The target is a DUF3221 domain-containing protein from an unclassified Geomicrobium.

Target sequence: MRILLPLILIIFLAACNDDDLSIFSGNVTEITSANNNFKWVYVEQENEGNEDETTIIFSVPPEMHEEIEVGDDITVYYDEYVGRNDSLPPQQFGVERIEFTGN

Starting nanobody, numbered sequentially along the chain: QVQLVESGGGSVQAGGSLRLSCAASGSISFILSMGWYRQAPGKQRELVAAITDSGIIFYADFVKGRFTISRDNAKNTVYLQMNSLKPEDTAVYYCKAAIVLESSDTGYDDYWGQGTQVTVSS

Computed backbone of the complex, before any changes:
């Protein structure tokens, strides 16, 4: 499957208002299970100067996470106004689209 | 100033229903989103449901179709209809809104209600 999909550019599935979406790009460092076949996807972005990495944990619904693997470079498009849990790292909701950027 | 006032909490038996309401008032220019969080004793506060100005509706994974969020824009009010309640739903429920104040140029802040207790007994 992964090898047979070199054209995996996961395109938006619905009419989204892209002007309102926030963007976060990084490397998938961990994936853990959540309820209802959702996944927590840990995405780490390297900060300039290598002082700190920023990690956001995204709540990813079943239809989006089956092709995501630890080590993938992805870009997450999300509606920040949906909200987040203020854990460390924060758990962000509102994922609308995921693109694979390092593949 | 902005004020969020929740109502509708209480005690019910498992399988019961409650409807929460939250009204925003004050010097509001624009509401970007309204939603509900909950916090059980000793637990982290977690998002339950949200509705955005653009019409996006979100539900946390544990909701499983049991709750319905809705909004009355004319009243700056958000509702949470909670059906098929379980003991695990016992928590203080907080309203949250992302609001642009009339005094603000371009920014928004998050505002929180004081919380309303929901208790579900078996």
């Amino acid at each position: 499957m992964r090898i047979l999909l070199p054209l995996i550019l996961i395109i938006f599935l619905a009419a989204c208002n892209d002007d309102d979406l926030s963007i976060f790009s990084g490397n998938v460092t961990e994936i853990t299970s959540a309820n209802n076949n959702f996944k927590w996807v840990y995405v780490e972005q390297e900060n300039e100067g290598n002082e700190d990495e920023t990690t956001i944990i995204f709540s990813v619904p079943p239809e989006m996470h089956e092709e995501i693997e630890v080590g993938d470079d992805i870009t997450v498009y999300y509606d920040e106004y949906v909200g987040r849990n203020d854990s460390l790292p924060p758990q962000q909701f509102g994922v609308e689209r995921i693109e694979f950027t390092g593949n | 100033q902005v004020q969020l006032v929740e109502s509708g909490g209480g005690s019910v038996q498992a399988g019961g229903s409650l409807r929460l309401s939250c009204a925003a008032s004050g010097s509001i220019s624009f509401i970007l989103s309204m939603g509900w969080y909950r916090q059980a004793p000793g637990k982290q506060r977690e998002l339950v449901a949200a509705i955005t100005d653009s019409g996006i509706i979100f539900y946390a994974d544990f909701v499983k179709g049991r709750f319905t969020i809705s909004r009355d824009n004319a009243k700056n009010t958000v509702y949470l209809q909670m059906n098929s309640l379980k003991p695990e739903d016992t928590a203080v429920y907080y309203c949250k809104a992302a609001i642009v104040l009339e005094s603000s140029d371009t920014g928004y802040d998050d505002y929180w209600g004081q919380g309303t207790q929901v208790t579900v007994s078996s």

All structures and binding outcomes described here are computed predictions, not assay measurements.

With I56R, predicted binding weakens sharply. Binder Ile56, in CDR2, rests against target Asp79, whereas the arginine variant has no reliable placement on the target. A positive charge might seem a natural partner for the aspartate, but the long side chain may fit poorly here. The starting design remains the template, the best design so far, on which each round builds.

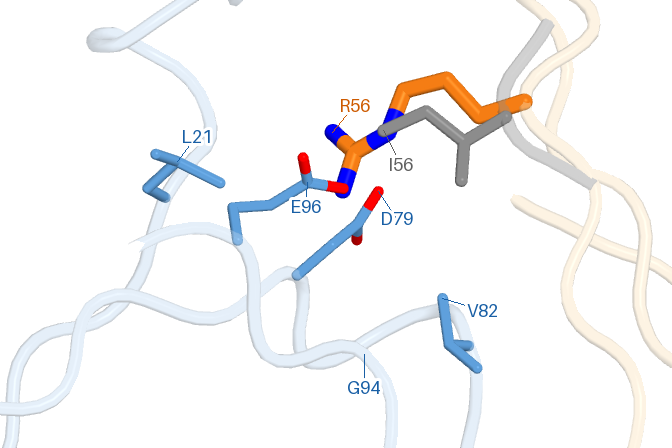
I56R overlaid on the template pose, with the old side chain gray, the new one orange and target residues, including Asp79, Val82 and Glu96, blue. These views use one predicted model apiece and draw its polar contacts as dashes; the discussion ignores those that don't recur across predictions.

The modelled interface after T52S is plausibly much less stable. Binder Thr52, also in CDR2, lies against target Tyr81 and Val82; with serine, no dependable complex emerges. Serine keeps the hydroxyl but lacks the methyl group, which suggests that threonine's nonpolar surface or branched shape matters.

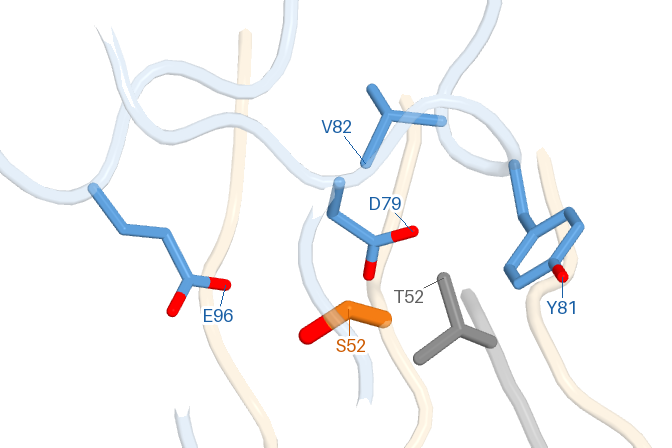
T52S beside target Asp79, Tyr81, Val82 and Glu96.

Relative to the template, the F30K variant improves predicted binding. Neither phenylalanine nor lysine at this CDR1 position makes a lasting target contact, although elsewhere binder Asp61 gains a hydrogen bond to target Asn35. Lysine may suit an exposed site better, but local contacts do not explain the gain. F30K enters the template.

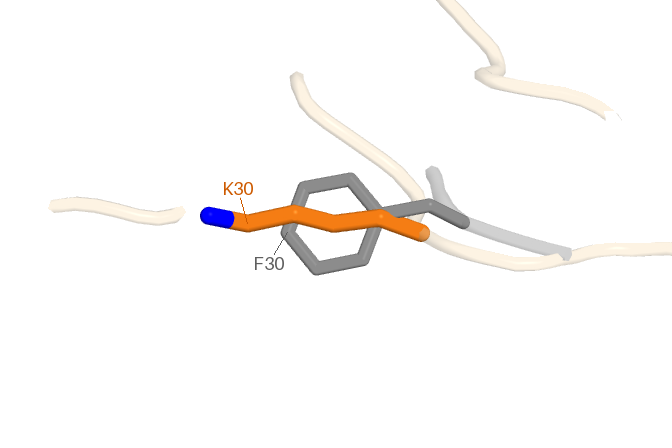
F30K, with no target residue near enough to be drawn.

For S33F, the predicted verdict is a large loss. Binder Ser33, in CDR1, sits against target Tyr81 and hydrogen-bonds to its backbone, while the variant cannot be placed with confidence. Phenylalanine has no hydroxyl to offer and is probably too bulky for so close an approach to the target's main chain.

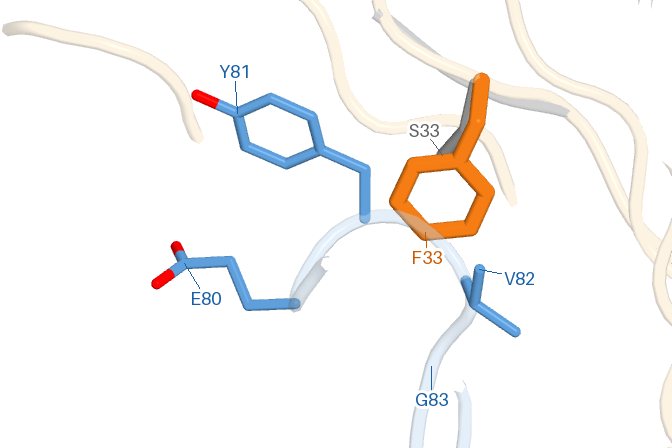
S33F overlaid on the template pose, with target Glu80, Tyr81, Val82 and Gly83.

With the template as the baseline, I56R/E102P greatly lowers expected affinity. Binder Ile56 now only grazes target Asp79, Val82 and Glu96, and binder Glu102, in CDR3, has no persistent contact. The double variant finds no convincing pose. Arginine alone was already damaging, so the effect of the proline cannot be separated out.

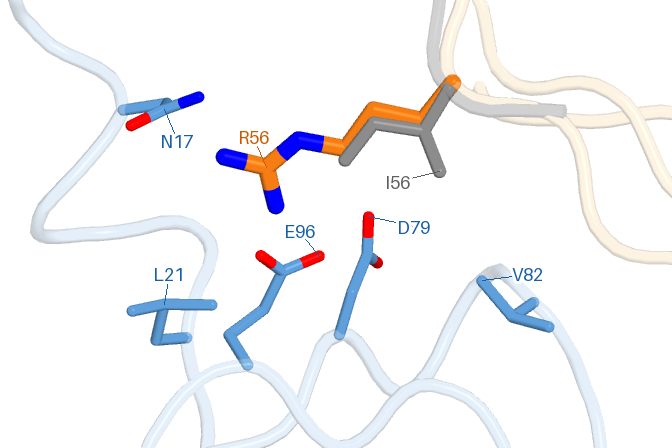
I56R overlaid on the template pose, near target Asp79, Val82 and Glu96.

With K96Q, computed binding falls steeply. Binder Lys96, in CDR3, only brushes target Tyr81 and Gly83, yet glutamine leaves the binding mode uncertain. Such light contact does not explain the size of the loss; the lysine's charge or reach may help organize the binding surface.

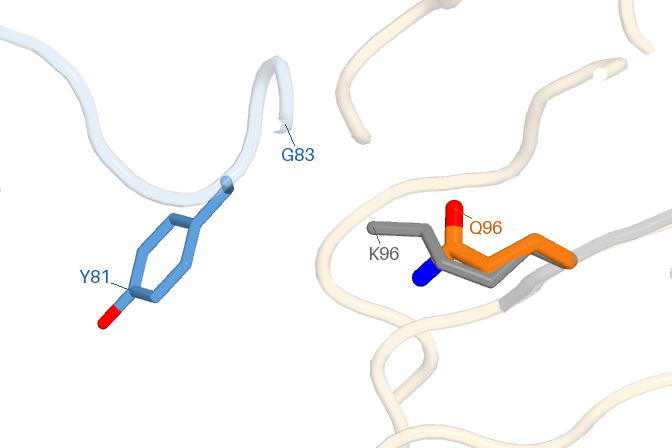
K96Q overlaid on the template pose, with target Tyr81 and Gly83.

After A50P, the interface is predicted to be less stable. Proline meets target Val82 just as binder Ala50 does, but binder Leu47 loses its contact with that valine, and binder Asp61 loses its recently gained bond to target Asn35. Proline restricts the backbone and removes an amide hydrogen, which may distort the start of CDR2.

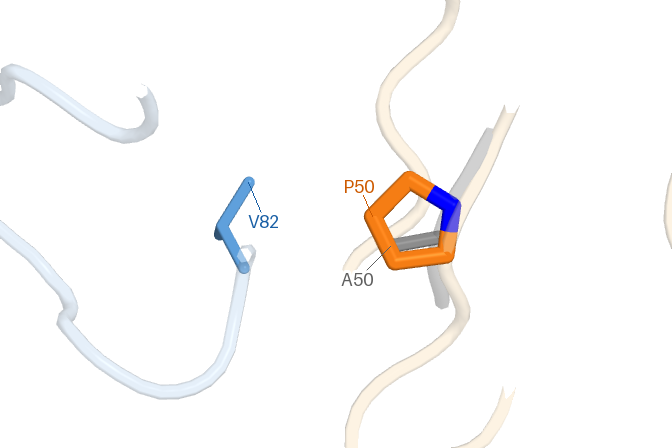
A50P beside target Val82.

The Y108Q variant reduces predicted binding relative to the template. Binder Tyr108, in CDR3, lies against target Glu80 and Tyr81 and hydrogen-bonds to the glutamate; glutamine keeps only the Tyr81 contact. Binder Thr52 also parts from target Tyr81, and binder Asp61 loses a bond to target Asn35. A flexible amide seems a poor substitute for the broad phenolic ring.

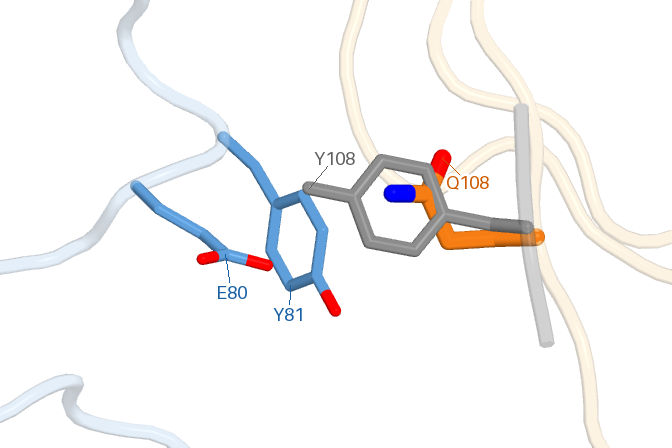
Y108Q with target Glu80 and Tyr81.

The next round tests F58W, and the computed verdict is a loss. Both binder Phe58, in CDR2, and its replacement press against target Val82 and Phe93, but binder Asp61 again gives up a bond to target Asn35. The larger ring gains no new partner and may nudge the neighbouring segment out of position.

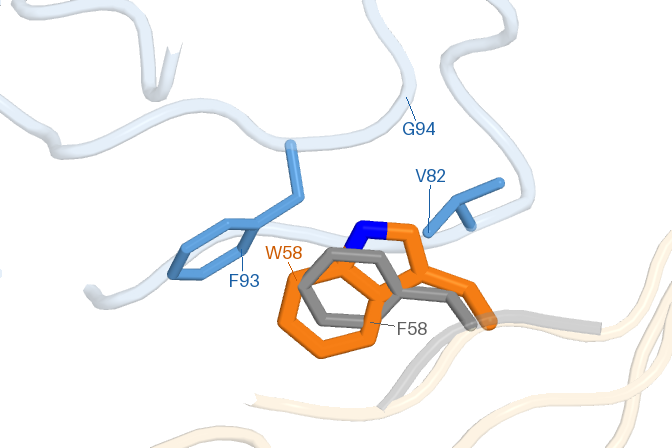
F58W with target Val82, Phe93 and Gly94.

Against the template, S54P lowers predicted affinity by a wide margin. Binder Ser54 makes only glancing contact with target Asp79, and the proline variant has no well-defined pose. A change in the shape of the CDR2 turn is a likelier cause than the loss of that contact.

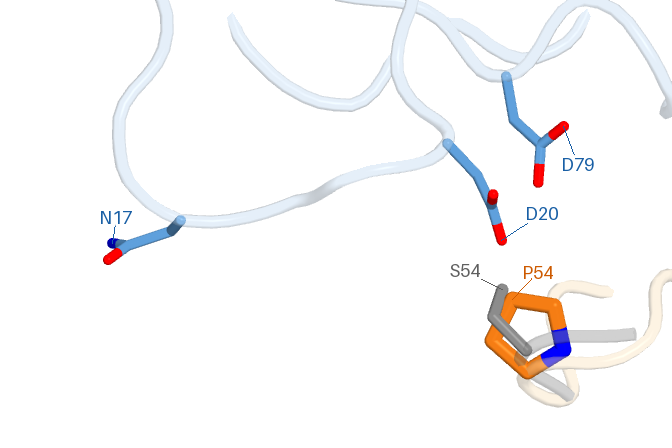
S54P near target Asn17, Asp20 and Asp79.

With K96H, modelled binding weakens greatly. The faint contacts of binder Lys96 with target Tyr81 and Gly83 give way to an unreliable complex. Histidine, like glutamine, is shorter than lysine and largely uncharged, supporting the inference that this position needs length, positive charge or both.

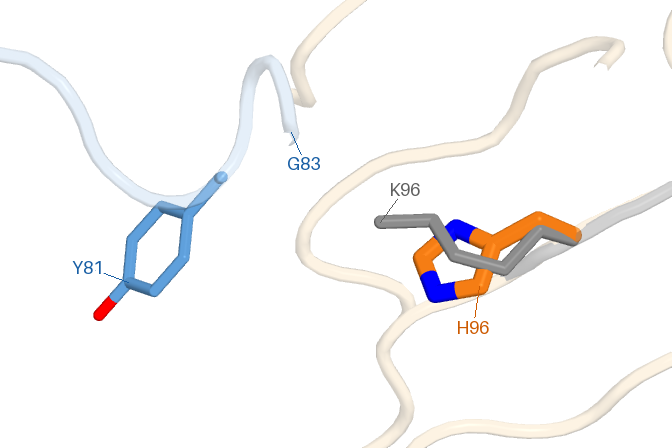
K96H overlaid on the template pose, with target Tyr81 and Gly83.

The modelled interface after F58Y is plausibly more stable. Binder Tyr58 keeps the contact with target Val82, trades target Phe93 for Gly94, and hydrogen-bonds to both the Gly94 backbone and target Glu96. The added hydroxyl apparently lets a ring of similar size reach polar groups at the edge of a hydrophobic patch. Elsewhere, binder Asp61 settles against target Ala34 and Phe38, and binder Lys96 bonds to the backbone of target Tyr81. Binder Gln44 and Thr52 lose contact with target Ser87 and Tyr81, respectively. The template now carries F30K/F58Y.

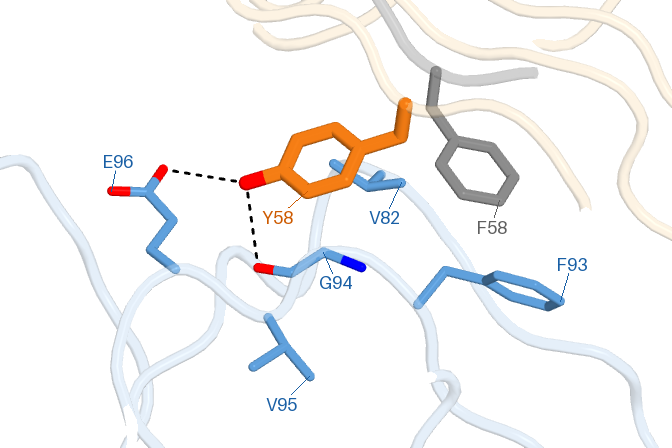
F58Y with target Val82, Phe93, Gly94, Val95 and Glu96.

Relative to this template, the Y108I variant sharply reduces predicted binding. Binder Tyr108 bonds to target Glu80 and leans on target Tyr81, whereas isoleucine yields no trustworthy placement. Together with the glutamine result, this suggests that neither polarity nor hydrophobicity alone replaces tyrosine.

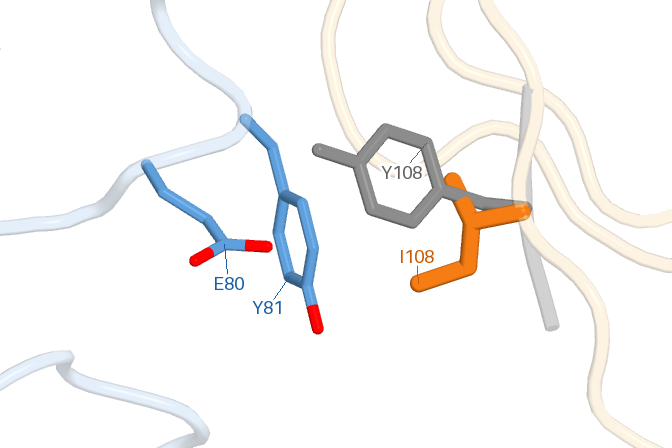
Y108I overlaid on the template pose, with target Glu80 and Tyr81.

For Y58F/Y108P, the predicted verdict is a heavy loss. Binder Phe58 returns to target Val82 and Phe93, without the bonds to target Gly94 and Glu96. Binder Pro108 still touches target Tyr81 but makes no bond to target Glu80. The contacts that binder Asp61 and Lys96 gained with F58Y disappear, although binder Thr52 regains target Val82. Both edits remove a bonding hydroxyl, and both probably contribute.

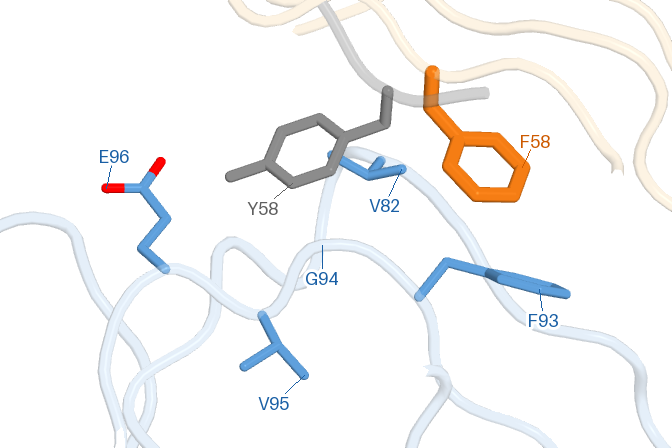
Y58F with target Val82, Phe93, Gly94, Val95 and Glu96.

Taking the template as the baseline, I56K/Y58M lowers expected affinity drastically. Binder Ile56 only skims target Glu96, while binder Tyr58 engages that residue along with target Val82 and Gly94; the variant has no credible pose. Losing the phenolic ring could be responsible, as could placing another long cation at position 56.

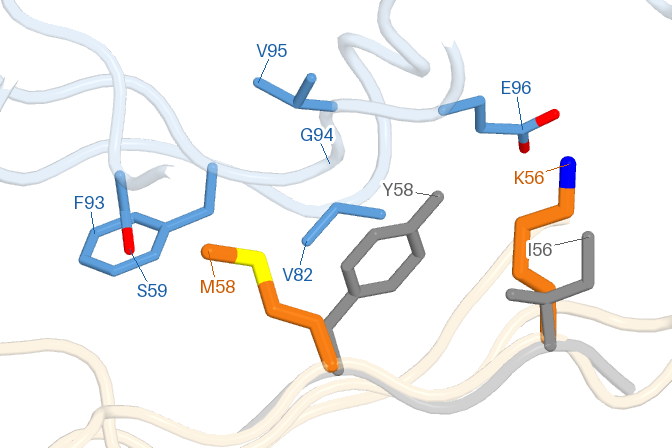
I56K/Y58M overlaid on the template pose, near target Val82, Phe93, Gly94 and Glu96.

With A50M/Y58F, predicted binding becomes far weaker. Binder Ala50 and Tyr58 both contact target Val82, and replacing them leaves the complex poorly defined. Methionine may crowd a space suited to alanine, but the simultaneous loss of the tyrosine hydroxyl prevents assigning the effect to it.

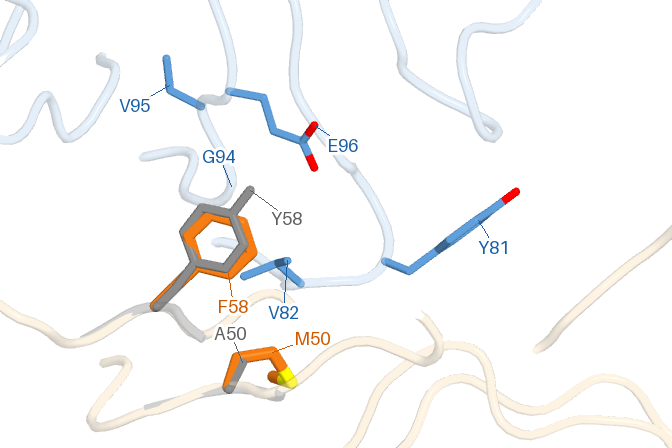
A50M/Y58F overlaid on the template pose, near target Tyr81, Val82, Gly94 and Glu96.

The computed interface after Y58V is plausibly far less stable. Binder Tyr58 covers target Val82 and bonds to target Gly94 and Glu96, while the valine variant cannot be positioned reliably. A short, branched side chain probably fails to span this patch, and it has no group to form those bonds.

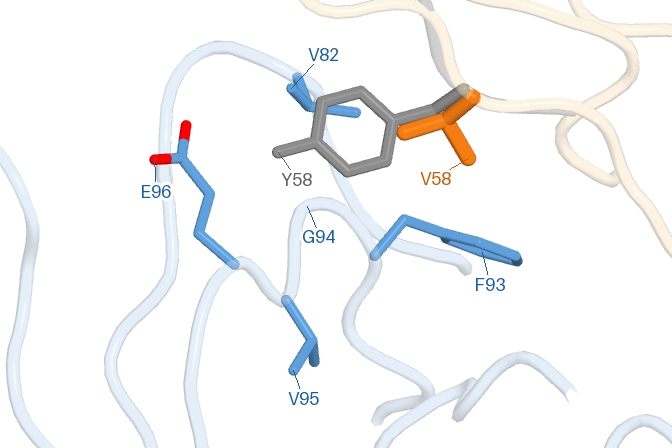
Y58V overlaid on the template pose, near target Val82, Phe93, Gly94 and Glu96.

The I56G/T106D variant improves predicted binding relative to the template. Binder Ile56 has marginal contact with target Glu96, and glycine has no steady partner; nor does threonine or aspartate at binder position 106 in CDR3. Binder Tyr58 even loses its bond to the backbone of target Gly94, so the contacts do not explain the gain. Glycine might relax CDR2, or aspartate might influence CDR3, but neither edit is tested alone. Both are carried forward.

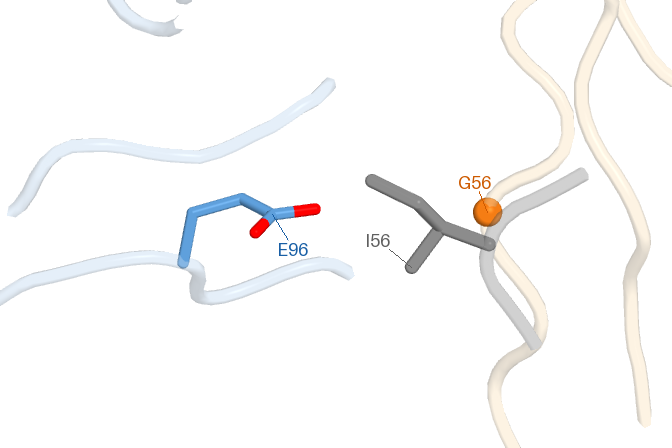
I56G near target Glu96.

The best design overall is F30K/I56G/F58Y/T106D, which is predicted to bind far better than the starting nanobody and has a confidently modelled interface.

Final sequence: QVQLVESGGGSVQAGGSLRLSCAASGSISKILSMGWYRQAPGKQRELVAAITDSGGIYYADFVKGRFTISRDNAKNTVYLQMNSLKPEDTAVYYCKAAIVLESSDDGYDDYWGQGTQVTVSS

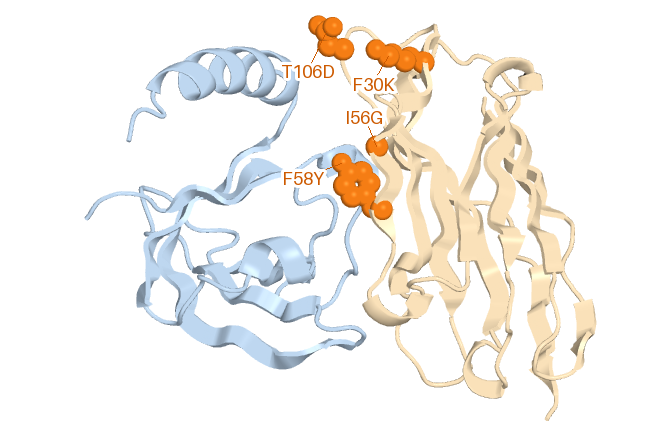
The whole final complex, with the target pale blue, the binder pale orange and the side chains that differ from the start as orange spheres.

The predictions favor a binder that grips the target stretch from Tyr81 to Asn85 with both CDR and framework residues. Binder Leu32, Ser33 and Tyr108 gather around target Tyr81. Position 33 appears to need a small hydrogen-bonding side chain, and position 108 prefers tyrosine, although its bond to target Glu80 is absent from the final model. Binder Leu47 and the small Ala50 provide nonpolar contact with target Val82. Binder Tyr37 bonds to the backbone of target Arg84, and the backbone of binder Leu47 to target Asn85.

At binder position 58, the models prefer tyrosine, whose ring meets target Val82 and whose hydroxyl can reach target Glu96. Binder Asp61 holds a second patch, touching target Ala34 and Phe38 and bonding to target Asn35 and Asn36, with binder Lys64 alongside. The roles of binder positions 32, 37, 47, 61 and 64 rest on modelled contacts alone, since no edit tests them.

Elsewhere on the binder, the predictions favor keeping Thr52, Ser54 and Lys96 despite their sparse contacts, and adopting Lys30 and the Gly56/Asp106 pair. They disfavor proline at 50 or 54, a bulky ring at 33, and either tryptophan or a short aliphatic side chain at 58. They also disfavor arginine, and possibly lysine, at 56, even with acidic target residues close by.